# A nanobody against a rhodanese-like domain

A lysine on one helix of the target offers a binder three things at once: a charged tip, a greasy stem and a backbone that can hydrogen bond. It belongs to a site on a rhodanese-like domain-containing protein from Bacteroidota, which also includes isoleucine-rich strands and a serine-glycine-serine loop.

Target: MSILKKLFGVKVTDYNQLIKNGAIIIDVRTSGEYNSGHISGSTNVPLDKIKSKIKKIENLKKPVIFCCASGMRSGQATSIAKSRGVDAYNGGDWSGLKRKINN

Starting nanobody: QVQLVESGGGLVQPGGSLRLSCVDSRSISDNVIRNWYRQAPGKERELVAALGGFGVTTYADSVKGRFTISRDNAKNTVYLQMRDLKPEDTAVYYCNLFDVASDDPEPWGQGTQVTVSS

In silico complex, binder last:
């Protein structure tokens, strides 16, 4: 249970539960990368546009899972969003994230 | 530009049913959140139902078990099936599409009036 994991300091992200709670997935790769393959149902907001979209992301009032090709860009997007109070998660590479939520 | 047209409202007795429709003038992918809101006179607009990109539905507590949001992508249409209608459901109902990637203002329709009276 999540409360026990918090008490023991273990960080475990249950992406399926986040999605059940209304989380969205934002893919921060370029539009070309996204068009070549992505998680069905995810939204593409390239990293360089995250700051200009941050108000819109805040107004979702939903958890946000960022993904990219390797985790680096999504980590940066997660940092930006967290600094504005968004419930943000670094989902890492999109294909790995896809496997986690399909299972 | 996106243009939303709501329909299906009307006058109905308590316990009755209506199905609202919202037609989007352009094809919309699975990556938008589809919402129904309502606004009764003198009250704030409230979220009634939402359909997310992964098919997850969310409902206001006041309508759970009575209302169902759905979509038909071939017709670019979002539905709100309302059953067991009550006088407190009287409101103008609006559909809305939310797309975090879009630079455009959030599209709203003109709304459709639902009146539930004995």

Residues are numbered sequentially along each chain, without an antibody numbering scheme. All structures and binding outcomes here are computed, and none has been tested experimentally.

At the start, the binder's CDR1 touches target T43 and K62, CDR2 lies against I19 and I25, and CDR3 runs along the helix bearing K53 and that lysine, K56. Each mutant is built on the current lead, initially this design, and compared with it.

## 1. S29F/D30S/T58D

Bearing S29F/D30S/T58D, the binder is predicted to bind with about unchanged strength. In CDR1, position 29 stays clear of the target, and serine at 30 gives up only a faint touch on target G41. In CDR2, D58 merely grazes target K62. Little changes at the interface, and the starting design stays.

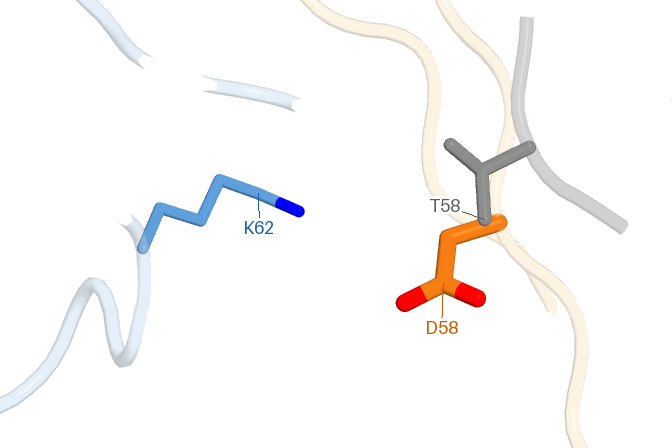
T58D near target K62, with the old side chain gray, the new one orange and target residues blue. Here and below, any dashes link polar atoms that lie close in one sampled model; the description keeps to bonds found in a majority of the models.

## 2. N31G

N31G greatly improves predicted binding. This CDR1 position keeps its backbone hydrogen bond to target T43, while the neighbouring binder D30 gains a hydrogen bond to target H38. Glycine's small size and flexibility probably let CDR1 settle closer to the target loop. This mutant becomes the current lead.

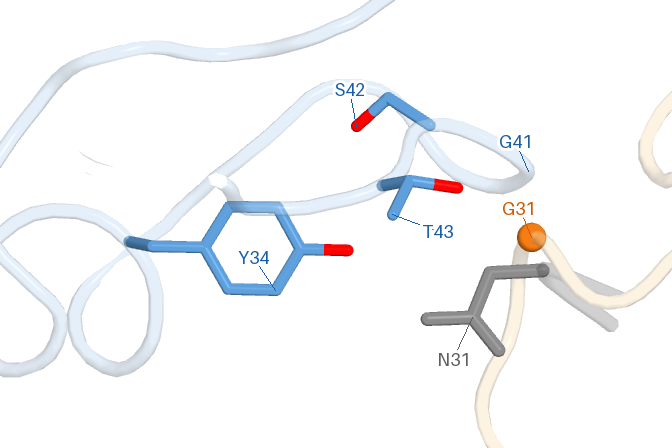
N31G beside target G41, S42 and T43.

## 3. F54Y/D99P/V100L

The F54Y/D99P/V100L mutant is expected to bind far less tightly than the current lead, and has no reliable docked structure. In the lead, F54 rests on target I19, I25, I39 and G41, while D99 hydrogen bonds to K56 through backbone and V100 lies against T43, K56 and I57. An added hydroxyl or a proline-stiffened CDR3 could interfere, but neither is tested alone.

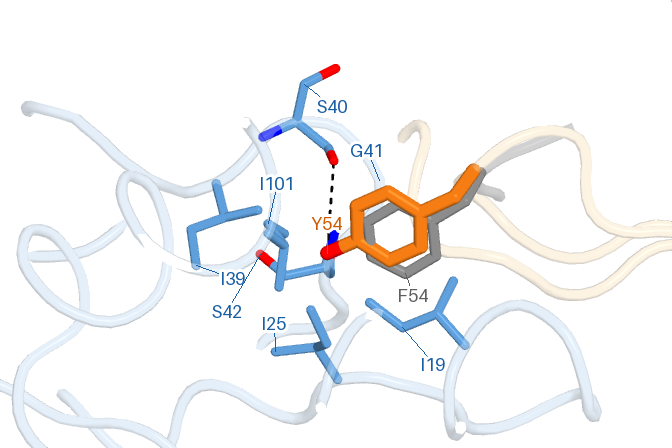
F54Y among target I19, I25, I39 and G41.

## 4. D30G/G31N/S102T

The computed outcome for D30G/G31N/S102T is a large loss, with no dependable placement on the target. The mutant undoes the glycine at 31 and removes the D30 side chain, which reaches target H38 and G41. It also alters CDR3's S102, whose backbone bonds to target K53 and K56. Disruption of CDR1 is plausible but unproven.

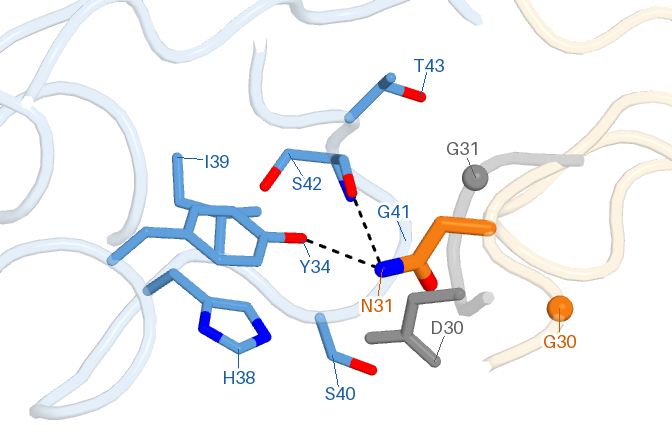
G31N and D30G beside target H38, G41 and T43.

## 5. D30Y

D30Y is predicted to be highly detrimental. The aspartate hydrogen bonds to target H38 and the G41 backbone and nestles against S40, whereas tyrosine only leans on G41. With CDR1 in this position, a compact hydrogen-bond acceptor appears to suit the loop much better than a bulky ring.

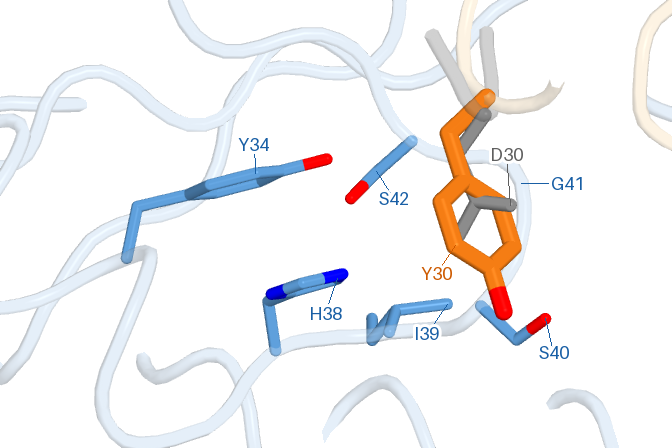
D30Y beside target H38, S40 and G41.

## 6. D104Q

I read D104Q as a non-event for predicted binding. This CDR3 aspartate only brushes target K56, and glutamine makes no lasting contact. An acid near a lysine need not be a useful salt bridge. The lead is unchanged.

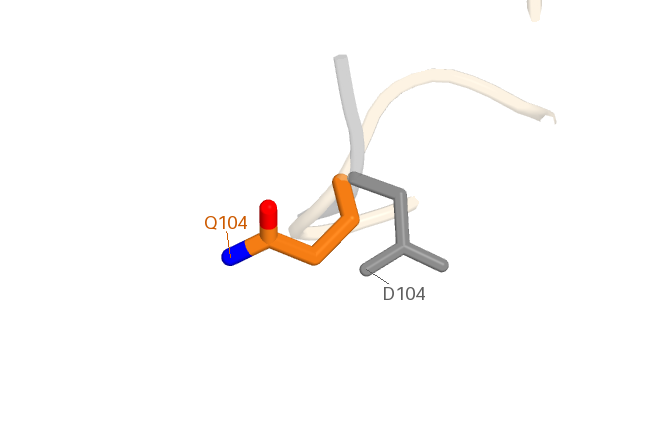
D104Q, with no target residue close enough to be drawn.

## 7. V100F/A101S/S102T

Bearing V100F/A101S/S102T, the binder is predicted to bind far less strongly, and its position becomes uncertain. In the lead, V100 sits between target T43, K56 and I57, and the next two residues make backbone hydrogen bonds to the helix. Phenylalanine may crowd this stretch, although serine and threonine could also contribute.

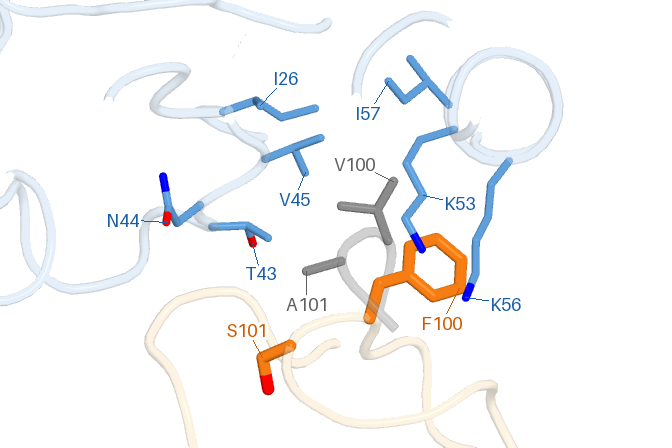
V100F and A101S laid onto the earlier design's pose, near target T43, K53, K56 and I57.

## 8. V100L

V100L has essentially no effect on predicted binding. Leucine keeps target K56 and I57, exchanges T43 for I26, and adds a backbone hydrogen bond to K53. However, binder D99 and A101 lose their backbone bonds, and binder I33 leaves target K62. The gains and losses seem to cancel, so valine stays. Leucine alone therefore does not explain mutant 3.

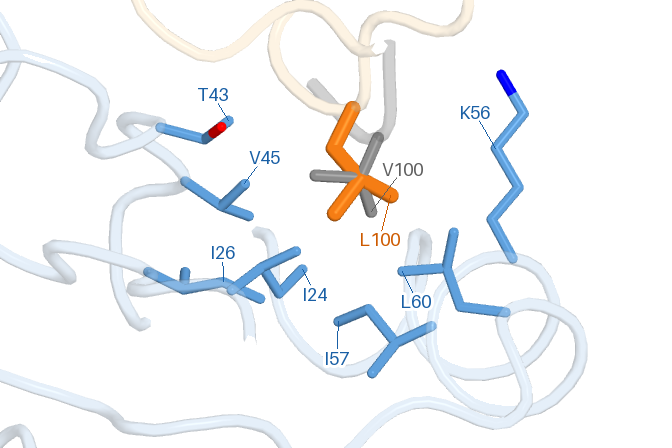
V100L among target I26, T43, K56 and I57.

## 9. D30G/F54N/A101G

The D30G/F54N/A101G mutant is expected to bind much less tightly, and no trustworthy complex emerges. It removes the aspartate facing target H38, puts a polar amide at the I19/I25 patch, and loosens the CDR3 backbone beside K53. With all three loops altered, the cause cannot be assigned.

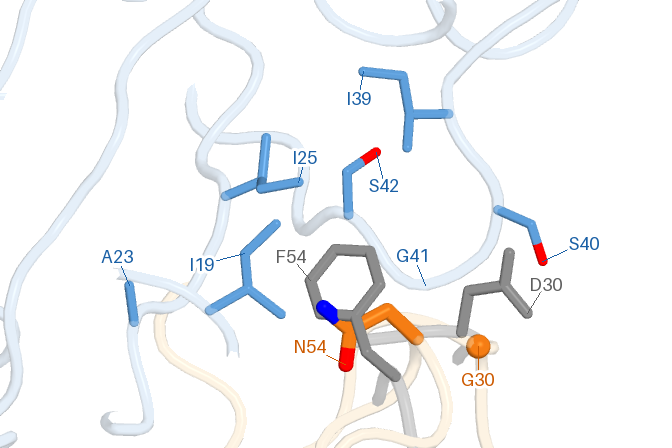
F54N and D30G near target I19, I25 and G41.

## 10. F54P

The modelled outcome for F54P is a loss. Phenylalanine spans target I19, I25, I39 and G41, while proline reaches only I19. Although nonpolar, proline is probably too short to cover this patch, and it may also constrain CDR2.

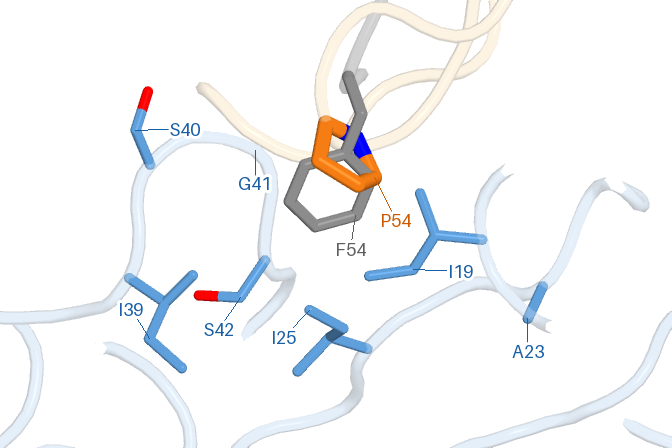
F54P facing target I19, I25, I39 and G41.

## 11. E106G

E106G is likely very detrimental to binding, with no convincing docked structure predicted. This CDR3 glutamate has no stable target contact, so the contacts do not explain the result. Glycine may unsettle the loop's shape, but that is conjecture.

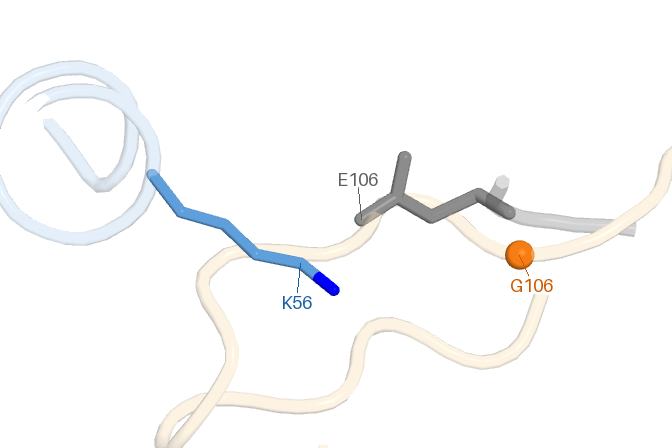
E106G laid onto the earlier design's pose, with target K56.

## 12. V56P/V100G/S102N

I count V56P/V100G/S102N as neutral for predicted binding, although the binder shifts. Its residue 56, in CDR2, moves from target I19 and K20 to G22. G100 only skims the target, and N102 keeps the backbone bond to K53 but loses the one to K56.

Elsewhere, binder D99 and F98 lose their holds on target K56 and L60, respectively. Binder D30 gains a hydrogen bond to target S40, and I33 trades K62 for T43 and L60. The new arrangement apparently compensates, but the lead stays.

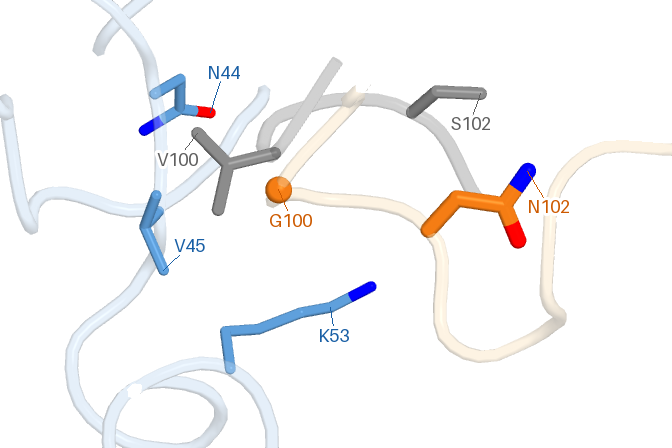
V100G and S102N, with the old binder laid onto the new pose, near target N44, V45 and K53.

## 13. F54L

Bearing F54L, the binder is predicted to bind more strongly. Leucine retains target I19, I25 and G41 and exchanges I39 for I24. Binder V100 gains target L60 while leaving T43 and K56, and binder I33 leaves K62. A branched aliphatic side chain may fit these isoleucines better than a flat ring. F54L joins N31G in the current lead.

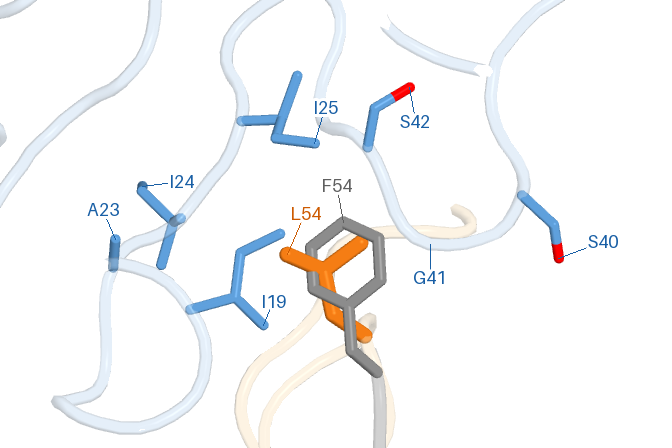
F54L against target I19, I24, I25 and G41.

## 14. I28T/V32A/F98Y

I28T/V32A/F98Y improves predicted binding. In CDR1, position 28 remains out of contact and A32 lightly touches target T43. In CDR3, tyrosine preserves the ring's packing on target K56 and L60 and adds a hydrogen bond to the K56 backbone.

Binder I33 regains target K62 and V100 regains T43 and K56, while D30 loses H38 and S40. The tyrosine hydroxyl is an attractive explanation, but it is not isolated. All three mutations are carried forward.

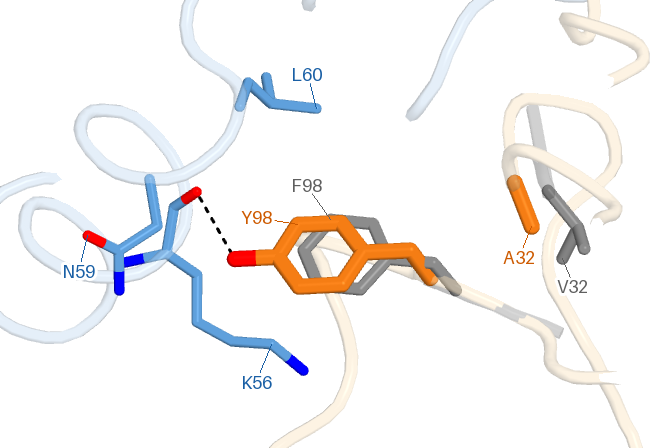
F98Y and V32A, with target K56, N59 and L60.

## 15. V100H

The V100H mutant is expected to bind far less tightly than the current lead. Valine tucks against target T43, K56, I57 and L60, whereas histidine leaves them all and just grazes V45. A polar ring seems poorly suited to this largely nonpolar recess.

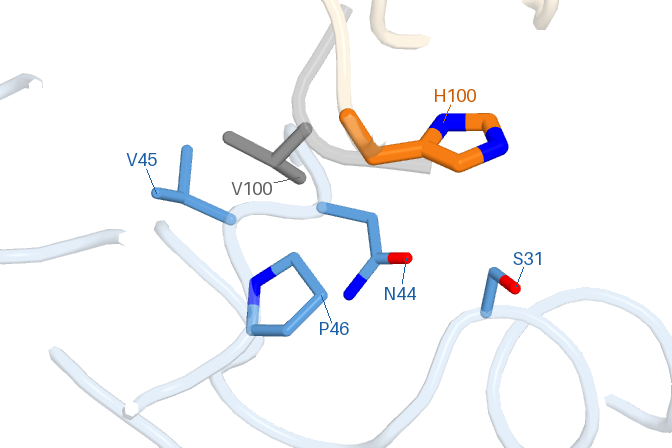
V100H, with the old binder laid onto the new pose, near target N44, V45 and P46.

## 16. G31D/Y98F/A101G

The computed outcome for G31D/Y98F/A101G is a large loss. D31 still hydrogen bonds to target T43 but lacks glycine's backbone pairing with S42, and binder D30 loses its bond to G41. F98 keeps its packing but loses the hydrogen bond to target K56, while G101 retains its bond to K53. The lost hydrogen bonds could explain this, though their shares are unknown.

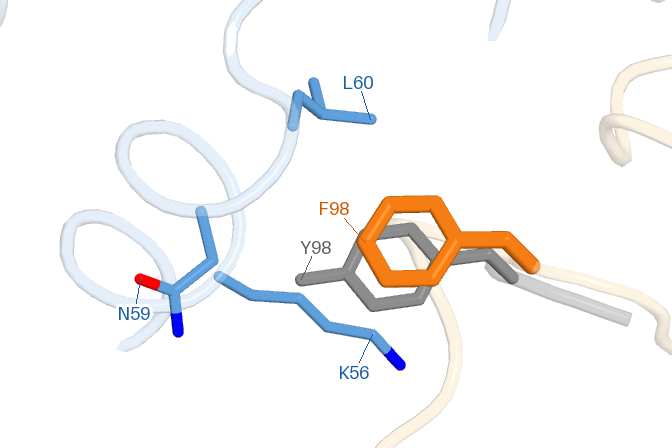
Y98F beside target K56, N59 and L60.

## 17. I33N

I33N is predicted to be detrimental. This CDR1 isoleucine rests against target K62, while asparagine makes only glancing contact with I24, L60 and K62. The lysine's hydrocarbon stem probably favors a nonpolar partner.

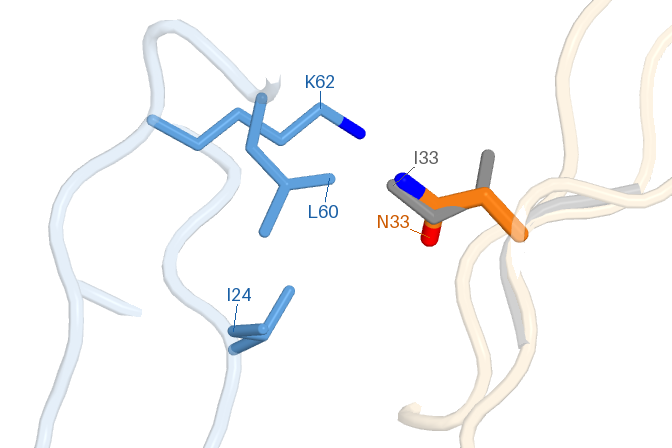
I33N near target I24, L60 and K62.

## What the predictions favor

The best design is mutant 14, carrying I28T/N31G/V32A/F54L/F98Y. Its modelled interface is confident, and its predicted binding is far better than the starting design's.

Final nanobody: QVQLVESGGGLVQPGGSLRLSCVDSRSTSDGAIRNWYRQAPGKERELVAALGGLGVTTYADSVKGRFTISRDNAKNTVYLQMRDLKPEDTAVYYCNLYDVASDDPEPWGQGTQVTVSS

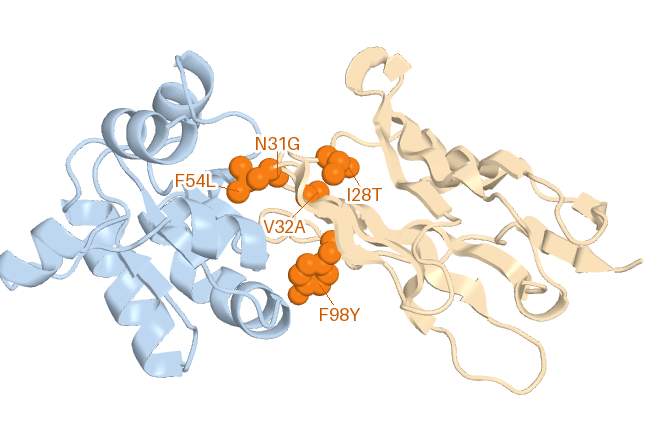
The final complex, with the target pale blue, the binder pale orange and side chains that differ from the start as orange spheres.

In CDR1, the predictions favor glycine at 31, pairing through backbone with target S42 and T43. Beside it, they favor a compact aspartate at 30 for the G41 backbone and nonpolar isoleucine at 33 for K62. In CDR2, leucine at 54 best covers target I19, I24 and I25, with V56 also resting on I19.

In CDR3, the favored design places an aromatic ring at 98 against target K56 and L60, possibly helped by the tyrosine hydroxyl. Valine suits 100 and leucine is tolerated, while glycine is accommodated in a shifted triple mutant. Binder D99, A101 and S102 hold the helix through backbone hydrogen bonds, and D103 forms a salt bridge with target K53.

The predictions argue against tyrosine at binder position 30, asparagine at 33, proline at 54 and histidine at 100. They also warn against glycine at 106, even though the glutamate there makes no steady contact with the target.